# Interface mutations in an antibody Fv modelled against a Burkholderiales general stress protein

## The starting interface

The starting design was an antibody Fv positioned across loops and helices of a general stress protein from Burkholderiales. All structures and binding outcomes were computational estimates, and none was measured.

Target sequence: MNKTVTDSTEARSTLWDLIKDIRFAMFTTRHDNGHLHSRPMTTQNSKLDEDQNLWFFMSRKGDPVADFEAEPNVNVSYADTGADSYVSVSGTAAVVDDLAKKQQLWSKMAEAWFPGGVTDPDLALVRVKITHANYWDVKESKVVQLFKMAKAAITGQPPTDLGEHGEIRMN

Starting design: VH: QVQLQESGPGLVKPSQTLSLTCTVSAYSITGGDDWNWIRQHPGKGLEWIGYIDPFGLTAYNPSLKSRVTISRDTSKNQFSLKLSSVTAADTAVYYCARSAFRGPFDSWGQGTTLTVSS VL: DIQMTQSPSSLSASVGDRVTITCRASQNVDDYVAWYQQKPGKVPKPLIYSASKLQSGVPSRFSGSGSGTDFTLTISSLQPEDVATYFCHQSDKTGDTFGAGTKLELK

The predicted pose of the binder on its target:
Amino acid sequence: MNKTVTDSTEARSTLWDLIKDIRFAMFTTRHDNGHLHSRPMTTQNSKLDEDQNLWFFMSRKGDPVADFEAEPNVNVSYADTGADSYVSVSGTAAVVDDLAKKQQLWSKMAEAWFPGGVTDPDLALVRVKITHANYWDVKESKVVQLFKMAKAAITGQPPTDLGEHGEIRMN
Amino acid sequence: QVQLQESGPGLVKPSQTLSLTCTVSAYSITGGDDWNWIRQHPGKGLEWIGYIDPFGLTAYNPSLKSRVTISRDTSKNQFSLKLSSVTAADTAVYYCARSAFRGPFDSWGQGTTLTVSS
Amino acid sequence: DIQMTQSPSSLSASVGDRVTITCRASQNVDDYVAWYQQKPGKVPKPLIYSASKLQSGVPSRFSGSGSGTDFTLTISSLQPEDVATYFCHQSDKTGDTFGAGTKLELK
């Protein structure tokens, strides 16, 4: 059995189960002054598809968009302090011009932030293509690397350079 | 345990503005949950009116949006509903309720009956 | 606007019966569906959230299933205290919507 395919499907399902009920993630960008800036963002996905993208709505003119248009590497960090569960997602961010996708992702939460709707000129649809993800489950004393990306992960080759997935006790 | 209590008039005349207040105890309305207004018409189902989120932003039922305002007073731990230009169709039991992100309405007030009658 | 079509509108069943109530969403709502129980003169209480997760303190004879557009609430063995009106509810899209309700009575 090819475990890479099974592991990838299980990794996506596990990641989504960990983050889907967390209202705010800290979205971290590199600002032009060289510092990392973080702000709360809500993940807009209804599920995590095979393309492994996280979706966000943001102000088109805000600092996060300016930051990742200059430096697309970002981090999205999730914390559920009630469950003692924490997730770190690394990826590359881009603004996507796709009205159909905006409509697909639209919700009452998006309406509250952008009352002008899917055609609001200040509304940016932002895609984060996941390149790396880890989670920590303190109650289960588990640390799991969900995704690893080879240094040439965009080529689609198996990740043979990243070493092994493992669990690390938190303490 | 979070507790919610609606207050307001029981009777309102047509064309007036309904004003209801929900007082929340044992939990802060800025604590990360959504604060909702829901109504139930006599002998019928439930209708979501709208909510106010932890940041004070609102979303409303599209069918009511032109007549609805939800606001809050964080110093009193209260949130309020105003529904303008009421008609007999607005006669219902009005509930306030809490919801967590992508969760159900897990805490409800006892409800307050509003009758619109001349 | 997403409509939740709930059926049946009423039913009668005997103690010990398996009861099934269904809801169909007019669009895909993934698993953002909840079920509520409302007894006469009382406020609604949540039973099920995320389509299949049991709310704390709810008896295990209640279960939910489904995803996408078709959802089911099941009572595995009806008890006398389960006489109530049951509502489904979606929260995935703009504006929460509820089914019209199912009135459950004892035979």
């Amino acid at each position: 059995m090819n475990k890479t395919v099974t592991d990838s499907t299980e990794a996506r399902s596990t990641l989504w189960d960990l983050i889907k009920d967390i209202r705010f993630a800290m979205f971290t960008t590199r600002h032009d002054n060289g510092h990392l800036h973080s702000r709360p963002m809500t993940t807009q996905n209804s599920k995590l598809d095979e393309d492994q993208n996280l979706w966000f709505f943001m102000s088109r003119k805000g600092d996060p968009v300016a930051d990742f248009e200059a430096e697309p590497n970002v981090n999205v960090s999730y914390a559920d302090t009630g469950a003692d569960s924490y997730v770190s997602v690394s990826g590359t961010a881009a603004v996507v011009d796709d009205l159909a996708k905006k409509q697909q992702l639209w919700s009452k939460m998006a309406e509250a932030w952008f009352p002008g709707g899917v055609t609001d000129p200040d509304l940016a649809l932002v895609r984060v293509k996941i390149t790396h993800a880890n989670y920590w489950d303190v109650k289960e004393s588990k640390v799991v690397q969900l995704f690893k990306m080879a240094k040439a992960a965009i080529t689609g080759q198996p990740p043979t350079d990243l070493g092994e997935h493992g669990e690390i006790r938190m303490n | 345990q979070v507790q919610l209590q609606e207050s307001g008039p029981g009777l309102v005349k047509p064309s007036q503005t309904l004003s209801l207040t929900c007082t929340v105890s044992a939990y802060s309305i800025t604590g990360g949950d959504d604060w909702n207004w829901i109504r139930q018409h006599p002998g019928k189902g439930l209708e979501w009116i709208g909510y106010i989120d932890p940041f004070g932003l609102t979303a409303y039922n599209p069918s009511l949006k032109s007549r609805v305002t939800i606001s809050r007073d964080t110093s009193k731990n209260q949130f309020s509903l105003k529904l303008s230009s009421v008609t007999a169709a607005d006669t219902a039991v009005y509930y306030c309720a809490r919801s967590a992100f992508r969760g159900p309405f897990d805490s409800w007030g006892q409800g307050t009956t509003l009758t619109v009658s001349s | 606007d997403i409509q939740m079509t709930q059926s049946p509108s009423s039913l009668s069943a005997s103690v010990g019966d398996r009861v099934t109530i269904t809801c169909r969403a007019s669009q895909n709502v993934d698993d953002y569906v909840a079920w509520y129980q409302q007894k006469p003169g009382k406020v609604p209480k949540p039973l099920i959230y995320s389509a299949s997760k049991l709310q704390s303190g709810v008896p295990s004879r209640f279960s939910g299933s489904g995803s996408g557009t078709d959802f089911t609430l099941t009572i595995s063995s009806l008890q006398p205290e389960d006489v109530a009106t049951y509502f489904c509810h979606q929260s995935d899209k703009t504006g929460d919507t509820f089914g019209a309700g199912t009135k459950l009575e004892l035979k």

Residues were numbered sequentially along each chain, without an antibody numbering scheme. Heavy Asp34 formed a salt bridge with target Arg23, heavy Phe101 lay alongside that arginine, and heavy Phe55 rested against target Phe24 and Trp113. Target Lys108 sat between the two antibody chains, met by heavy Trp48, Tyr51 and Ala59 and by light Asp96. Each step was made on the working design, the best found up to that point, and was compared with it.

## Heavy CDR-H3 and CDR-H2

Step 1, heavy Arg102→Asp, was strongly disfavored by the calculation. The arginine had hydrogen-bonded to the target backbone at Lys20, Thr43 and Asn45, whereas the mutant could not be placed reliably on the target. A short, acidic side chain probably could not replace a long hydrogen-bond donor among backbone carbonyls.

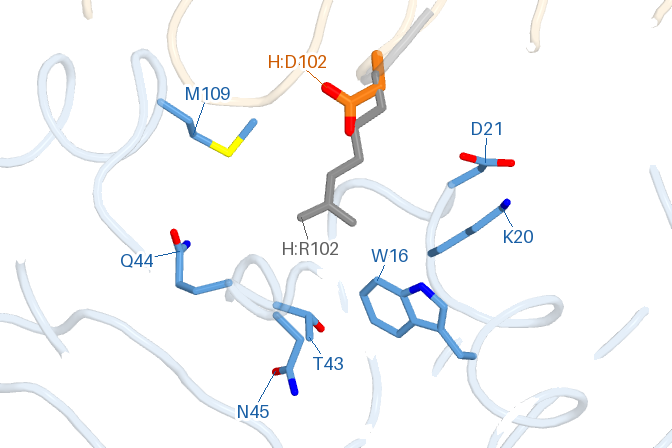
Heavy Arg102→Asp near target Lys20, Thr43 and Asn45, with the old side chain gray, the new one orange and target residues blue. The close-ups each come from a single predicted structure, whose polar contacts are dashed; the text follows the consensus of the predictions, so the two can differ.

In step 2, heavy Pro54→Trp/Thr58→Arg was computed to be unfavorable. Position 54 exchanged contact with target Arg23 for Phe24, while position 58 remained marginal. Hydrogen bonds from heavy Arg102 to target Thr43 and from light Asp30 to target Ser46 disappeared. These losses may explain the result, but neither mutation was tested alone.

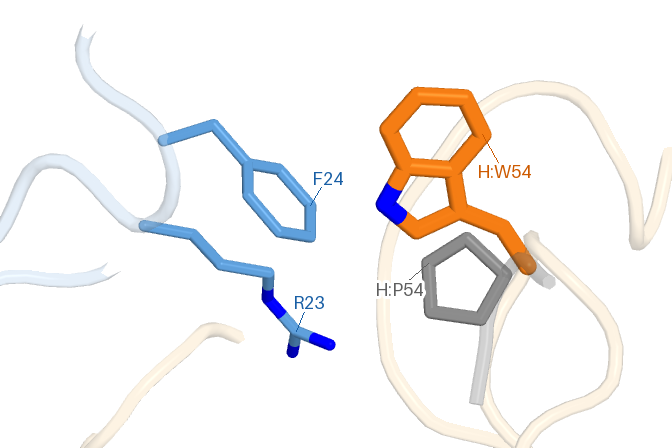
Heavy Pro54→Trp beside target Arg23 and Phe24.

## The light-chain loops and neighboring heavy-chain sites

The calculation favored step 3, light Asp30→Tyr, which entered the working design. The aspartate had hydrogen-bonded to target Ser46; the tyrosine instead lay against Ser46 and Lys47, and light Asp92 took up a hydrogen bond to the serine. The ring seemed to cover more surface without leaving that polar group unpaired.

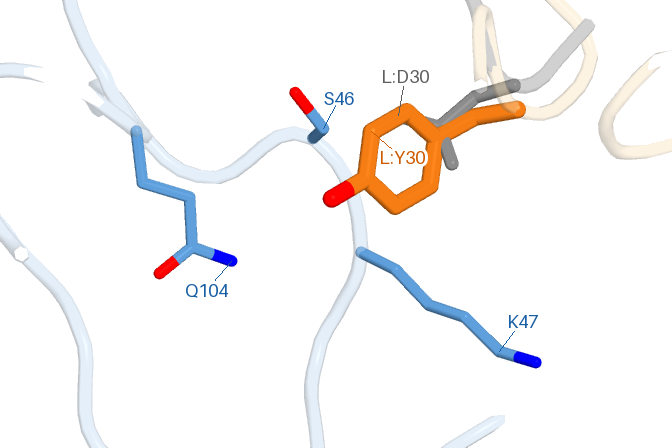
Light Asp30→Tyr with target Ser46, Lys47 and Gln104.

Heavy Ala59→Leu, in step 4, was computed to be strongly unfavorable. Leucine still touched target Lys108, but heavy Trp48 no longer did. The salt bridge from heavy Lys65 to target Glu111 and the bond from light Asp92 to target Ser46 were also lost, although light Lys93 gained contact with target Ser107. The larger side chain probably crowded a closely fitted site.

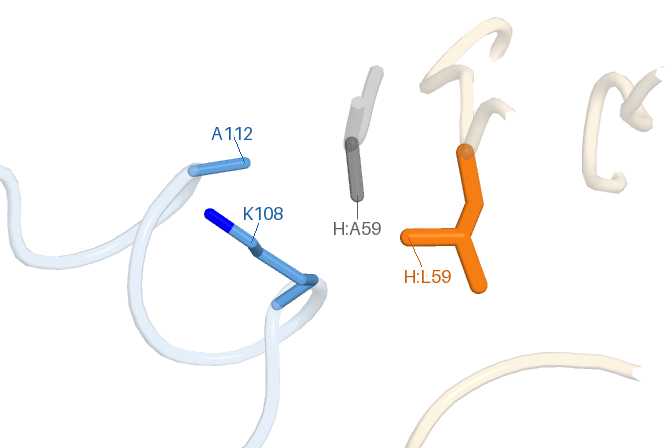
Heavy Ala59→Leu beside target Lys108 and Ala112.

Step 5, light Asp92→His/Gly95→Gln, was computed to be favorable, and both mutations were carried forward. Histidine preserved the hydrogen bond to target Ser46, and position 95 made no persistent contact before or after. Neighboring light Lys93 gained a hydrogen bond to the backbone of target Gln103, suggesting an adjustment of the loop that could not be assigned to either mutation.

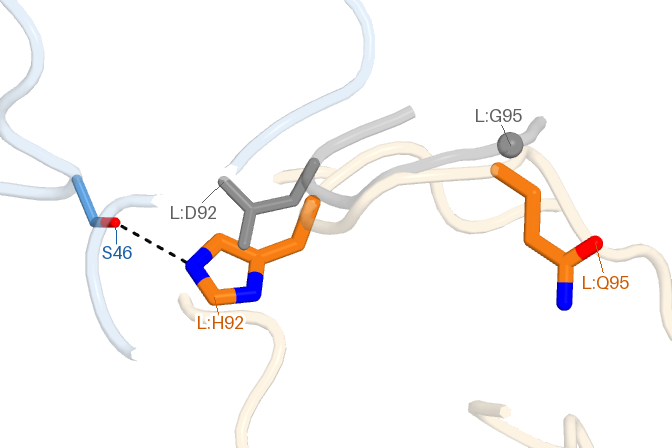
Light Asp92→His/Gly95→Gln with target Ser46.

In step 6, light Asp31→Asn was disfavored by the calculation. The salt bridge to target Lys20 vanished, and asparagine found no lasting partner. Because the two side chains are similar in size, the lost charge was the likely cause.

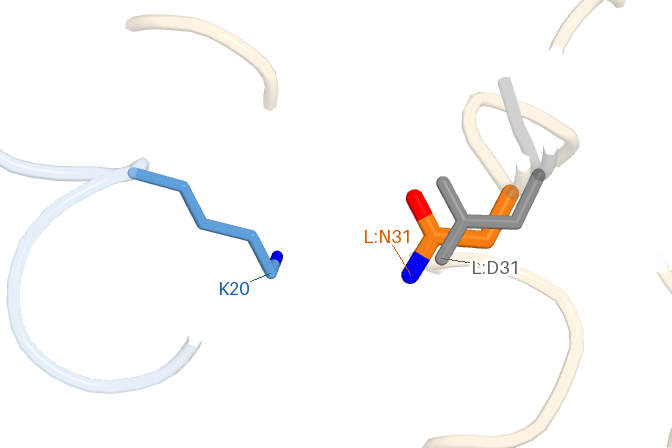
Light Asp31→Asn near target Lys20.

Heavy Asp33→Leu, in step 7, was computed to be neutral and was not retained. Both residues only grazed target Arg23, which suggested that side-chain chemistry mattered little here.

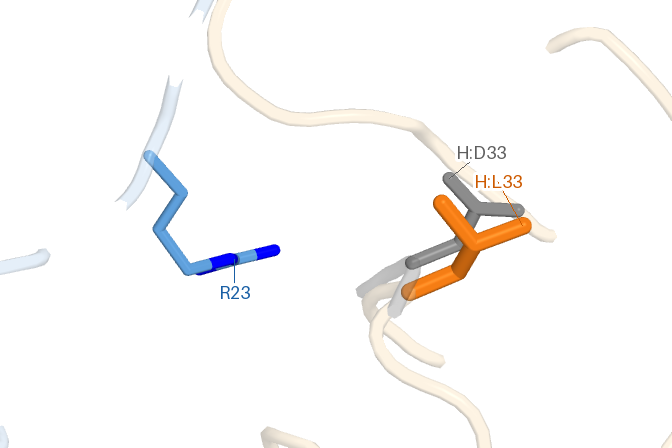
Heavy Asp33→Leu near target Arg23.

Step 8, light Lys93→Gly, was favored by the calculation and joined the working design. The lysine's bond to target Gln103 gave way to backbone-to-backbone hydrogen bonds with target Trp106 and Lys108. Glycine, flexible and without a side chain, plausibly let the main chains approach each other. The Fv also shifted: heavy Phe101 left target Asp21 and Ile22 for Gln44 and Ser107, heavy Pro54 reached target Phe24, and heavy Lys65 lost its salt bridge to target Glu111.

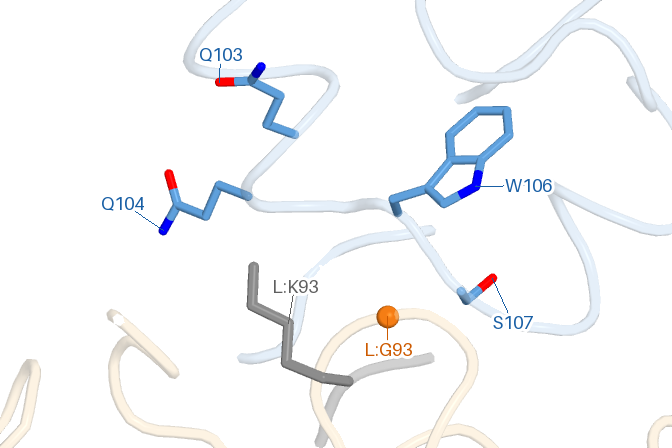
Light Lys93→Gly with target Gln103, Gln104, Trp106 and Ser107.

## The heavy-chain loops around target Arg23 and Trp113

In step 9, heavy Leu57→Tyr left the computed outcome essentially unchanged, and leucine stayed. Tyrosine kept the contact with target Trp113 and added Ala112, but the extra coverage brought no evident benefit.

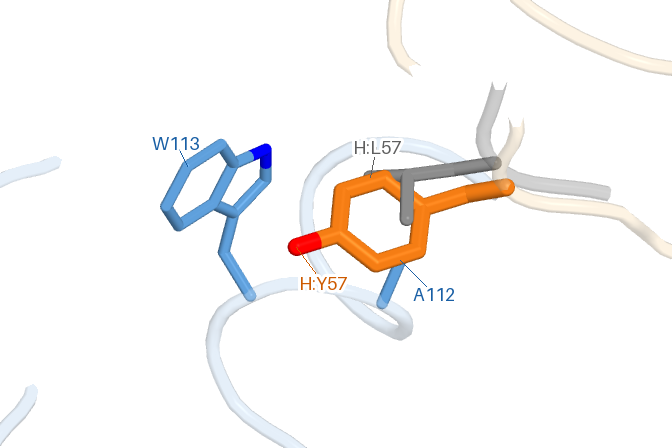
Heavy Leu57→Tyr beside target Ala112 and Trp113.

The calculation strongly disfavored step 10, heavy Arg102→Gly/light Ser50→Gly. In the shifted pose, the arginine had touched target Ser46 and hydrogen-bonded to the backbone of Gln44 and Leu105, while light Ser50 had only brushed target Ser46. Neither glycine held a contact. Among other changes, heavy Phe55 lost target Trp113 and light Tyr49 gained a bond to target Lys20. Loss of the arginine was the likelier cause, consistent with step 1, although the mutations were not separated.

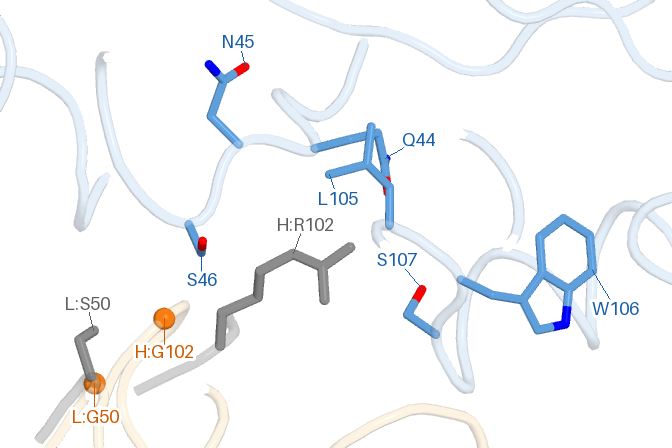
Heavy Arg102→Gly/light Ser50→Gly with target Gln44, Ser46 and Leu105.

Step 11, heavy Gly32→Leu/Pro54→Tyr, was computed to be unfavorable. Both new side chains lay against target Arg23 and Phe24, which the proline had already covered, and the glycine's backbone hydrogen bond to Arg23 was gone. Added bulk apparently did not repay the loss of that bond or of proline's rigidity, though the individual effects remained unresolved.

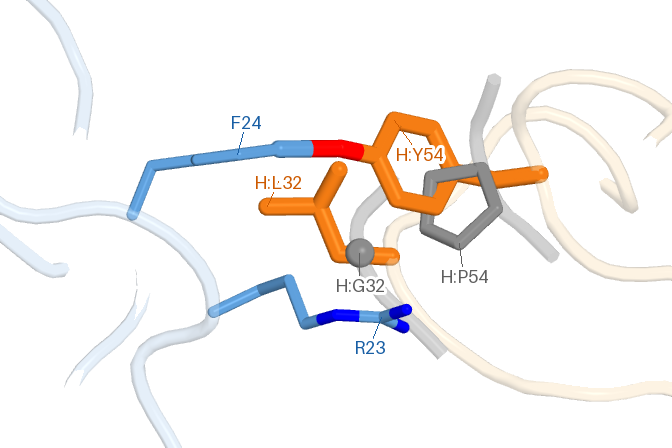
Heavy Gly32→Leu/Pro54→Tyr beside target Arg23 and Phe24.

The calculation was indifferent to heavy Asp34→Glu in step 12, so aspartate was kept. Either acid formed the salt bridge with target Arg23, suggesting that this pairing tolerated an extra methylene group.

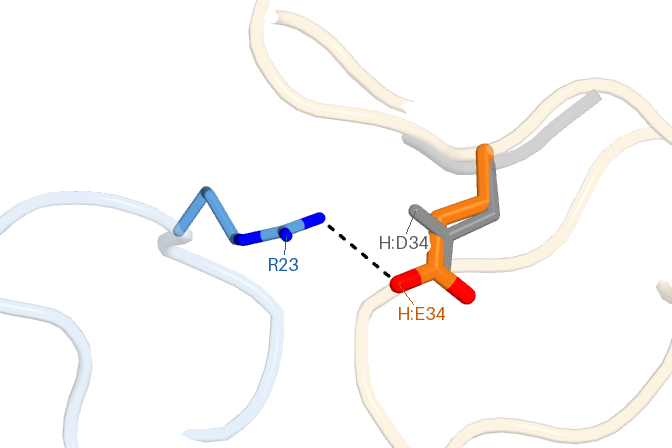
Heavy Asp34→Glu with target Arg23.

Heavy Leu57→Phe, in step 13, was computed to be about neutral and was set aside. Like tyrosine, phenylalanine touched target Ala112 as well as Trp113. With or without a hydroxyl, a ring appeared to offer no advantage over leucine.

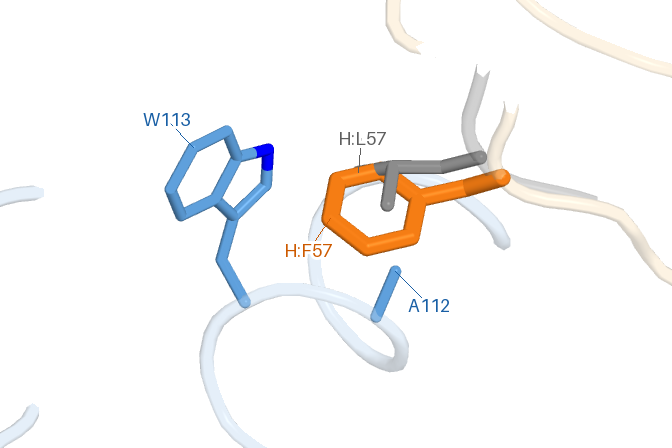
Heavy Leu57→Phe beside target Ala112 and Trp113.

In step 14, heavy Phe101→Gly was disfavored by the calculation. The ring had nestled among target Arg23, Thr42, Gln44, Ser107 and Met109, and glycine maintained none of these contacts. The mutation probably left a gap where several target segments met.

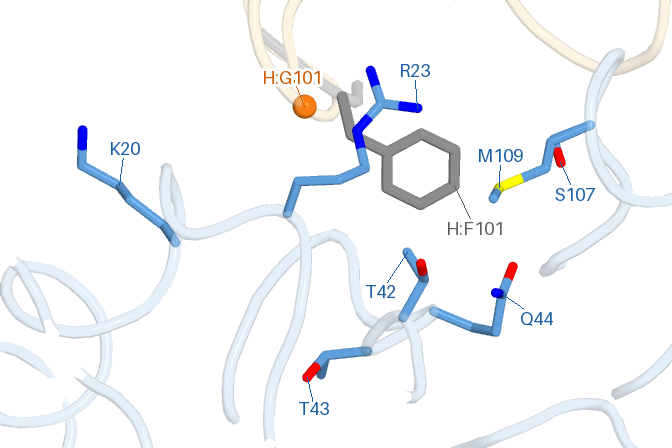
Heavy Phe101→Gly among target Arg23, Thr42, Gln44, Ser107 and Met109.

## Light CDR-L1 and CDR-L3

Step 15, light Tyr30→Asn, was computed to be strongly unfavorable. Tyrosine had by then come to rest on target Gln104, whereas asparagine hydrogen-bonded to target Ser46, as the original aspartate had. The Fv moved, returning heavy Phe101 from target Gln44 and Ser107 to Asp21 and Ile22. The tyrosine ring may therefore have supported the pose adopted in step 8.

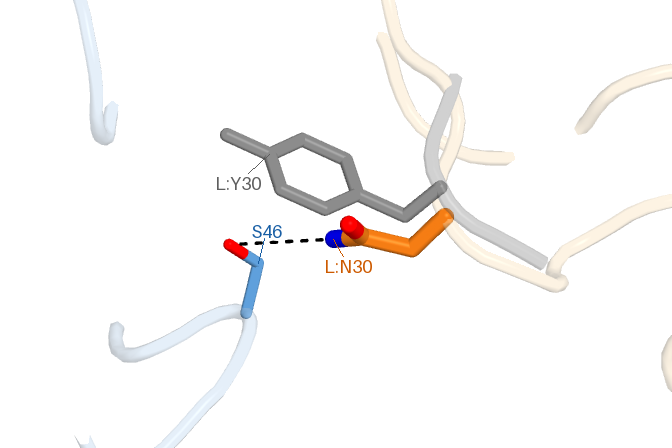
Light Tyr30→Asn near target Ser46, with the old binder superimposed on the new pose.

Light Asp96→Pro, in step 16, was strongly disfavored by the calculation. The salt bridge with target Lys108 dwindled to a glancing contact, the pose changed, and heavy Trp48 and Ala59 also lost the lysine. Removal of the charge probably loosened this site, although proline's backbone constraint could have contributed.

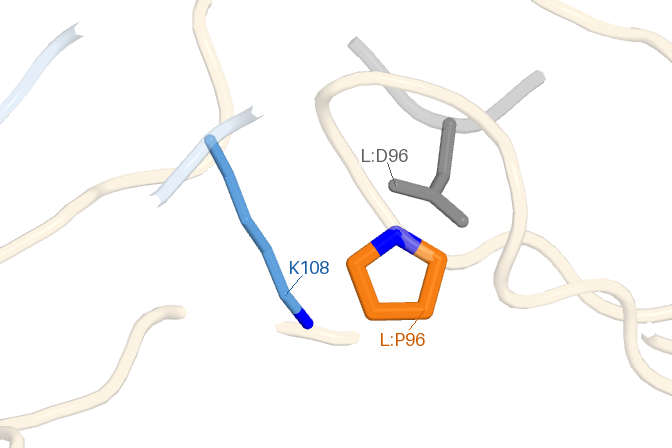
Light Asp96→Pro beside target Lys108.

## The resulting interface

The best design was that of step 8, carrying light Asp30→Tyr/Asp92→His/Lys93→Gly/Gly95→Gln with an unchanged heavy chain. It was strongly favored over the start by the calculation, and its interface was predicted with confidence.

Final design: VH: QVQLQESGPGLVKPSQTLSLTCTVSAYSITGGDDWNWIRQHPGKGLEWIGYIDPFGLTAYNPSLKSRVTISRDTSKNQFSLKLSSVTAADTAVYYCARSAFRGPFDSWGQGTTLTVSS VL: DIQMTQSPSSLSASVGDRVTITCRASQNVYDYVAWYQQKPGKVPKPLIYSASKLQSGVPSRFSGSGSGTDFTLTISSLQPEDVATYFCHQSHGTQDTFGAGTKLELK

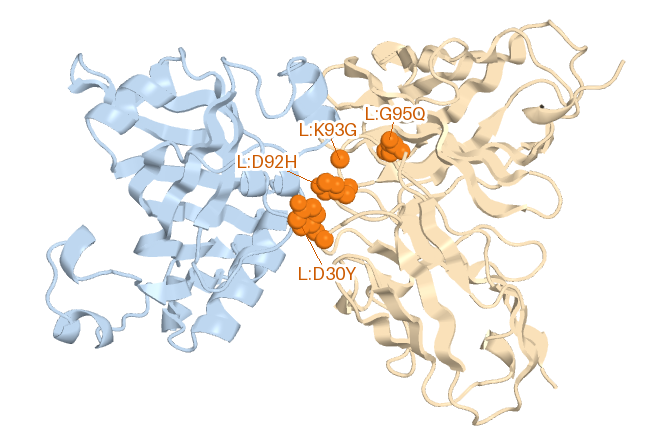
The whole final complex, with the target pale blue, the binder pale orange and side chains that differ from the start as orange spheres.

Against this target, the predictions favored a long hydrogen-bond donor, arginine, at heavy 102 and a space-filling ring at heavy 101. Around target Lys108, they favored an acid at light 96 and a small residue at heavy 59. The computed gains came from an aromatic residue at light 30, a glycine permitting backbone pairing at light 93, and light His92 and Gln95 taken together. An acid was also preferred at light 31, which paired with target Lys20 when tested and with Lys47 in the final model.

Either acid served at heavy 34, opposite target Arg23, and leucine or an aromatic ring served at heavy 57. The predictions argued against stripping the side chains from heavy 101 and 102, placing a short polar residue at light 30 or proline at light 96, enlarging heavy 59, or combining a bulky ring at heavy 54 with other enlargements nearby.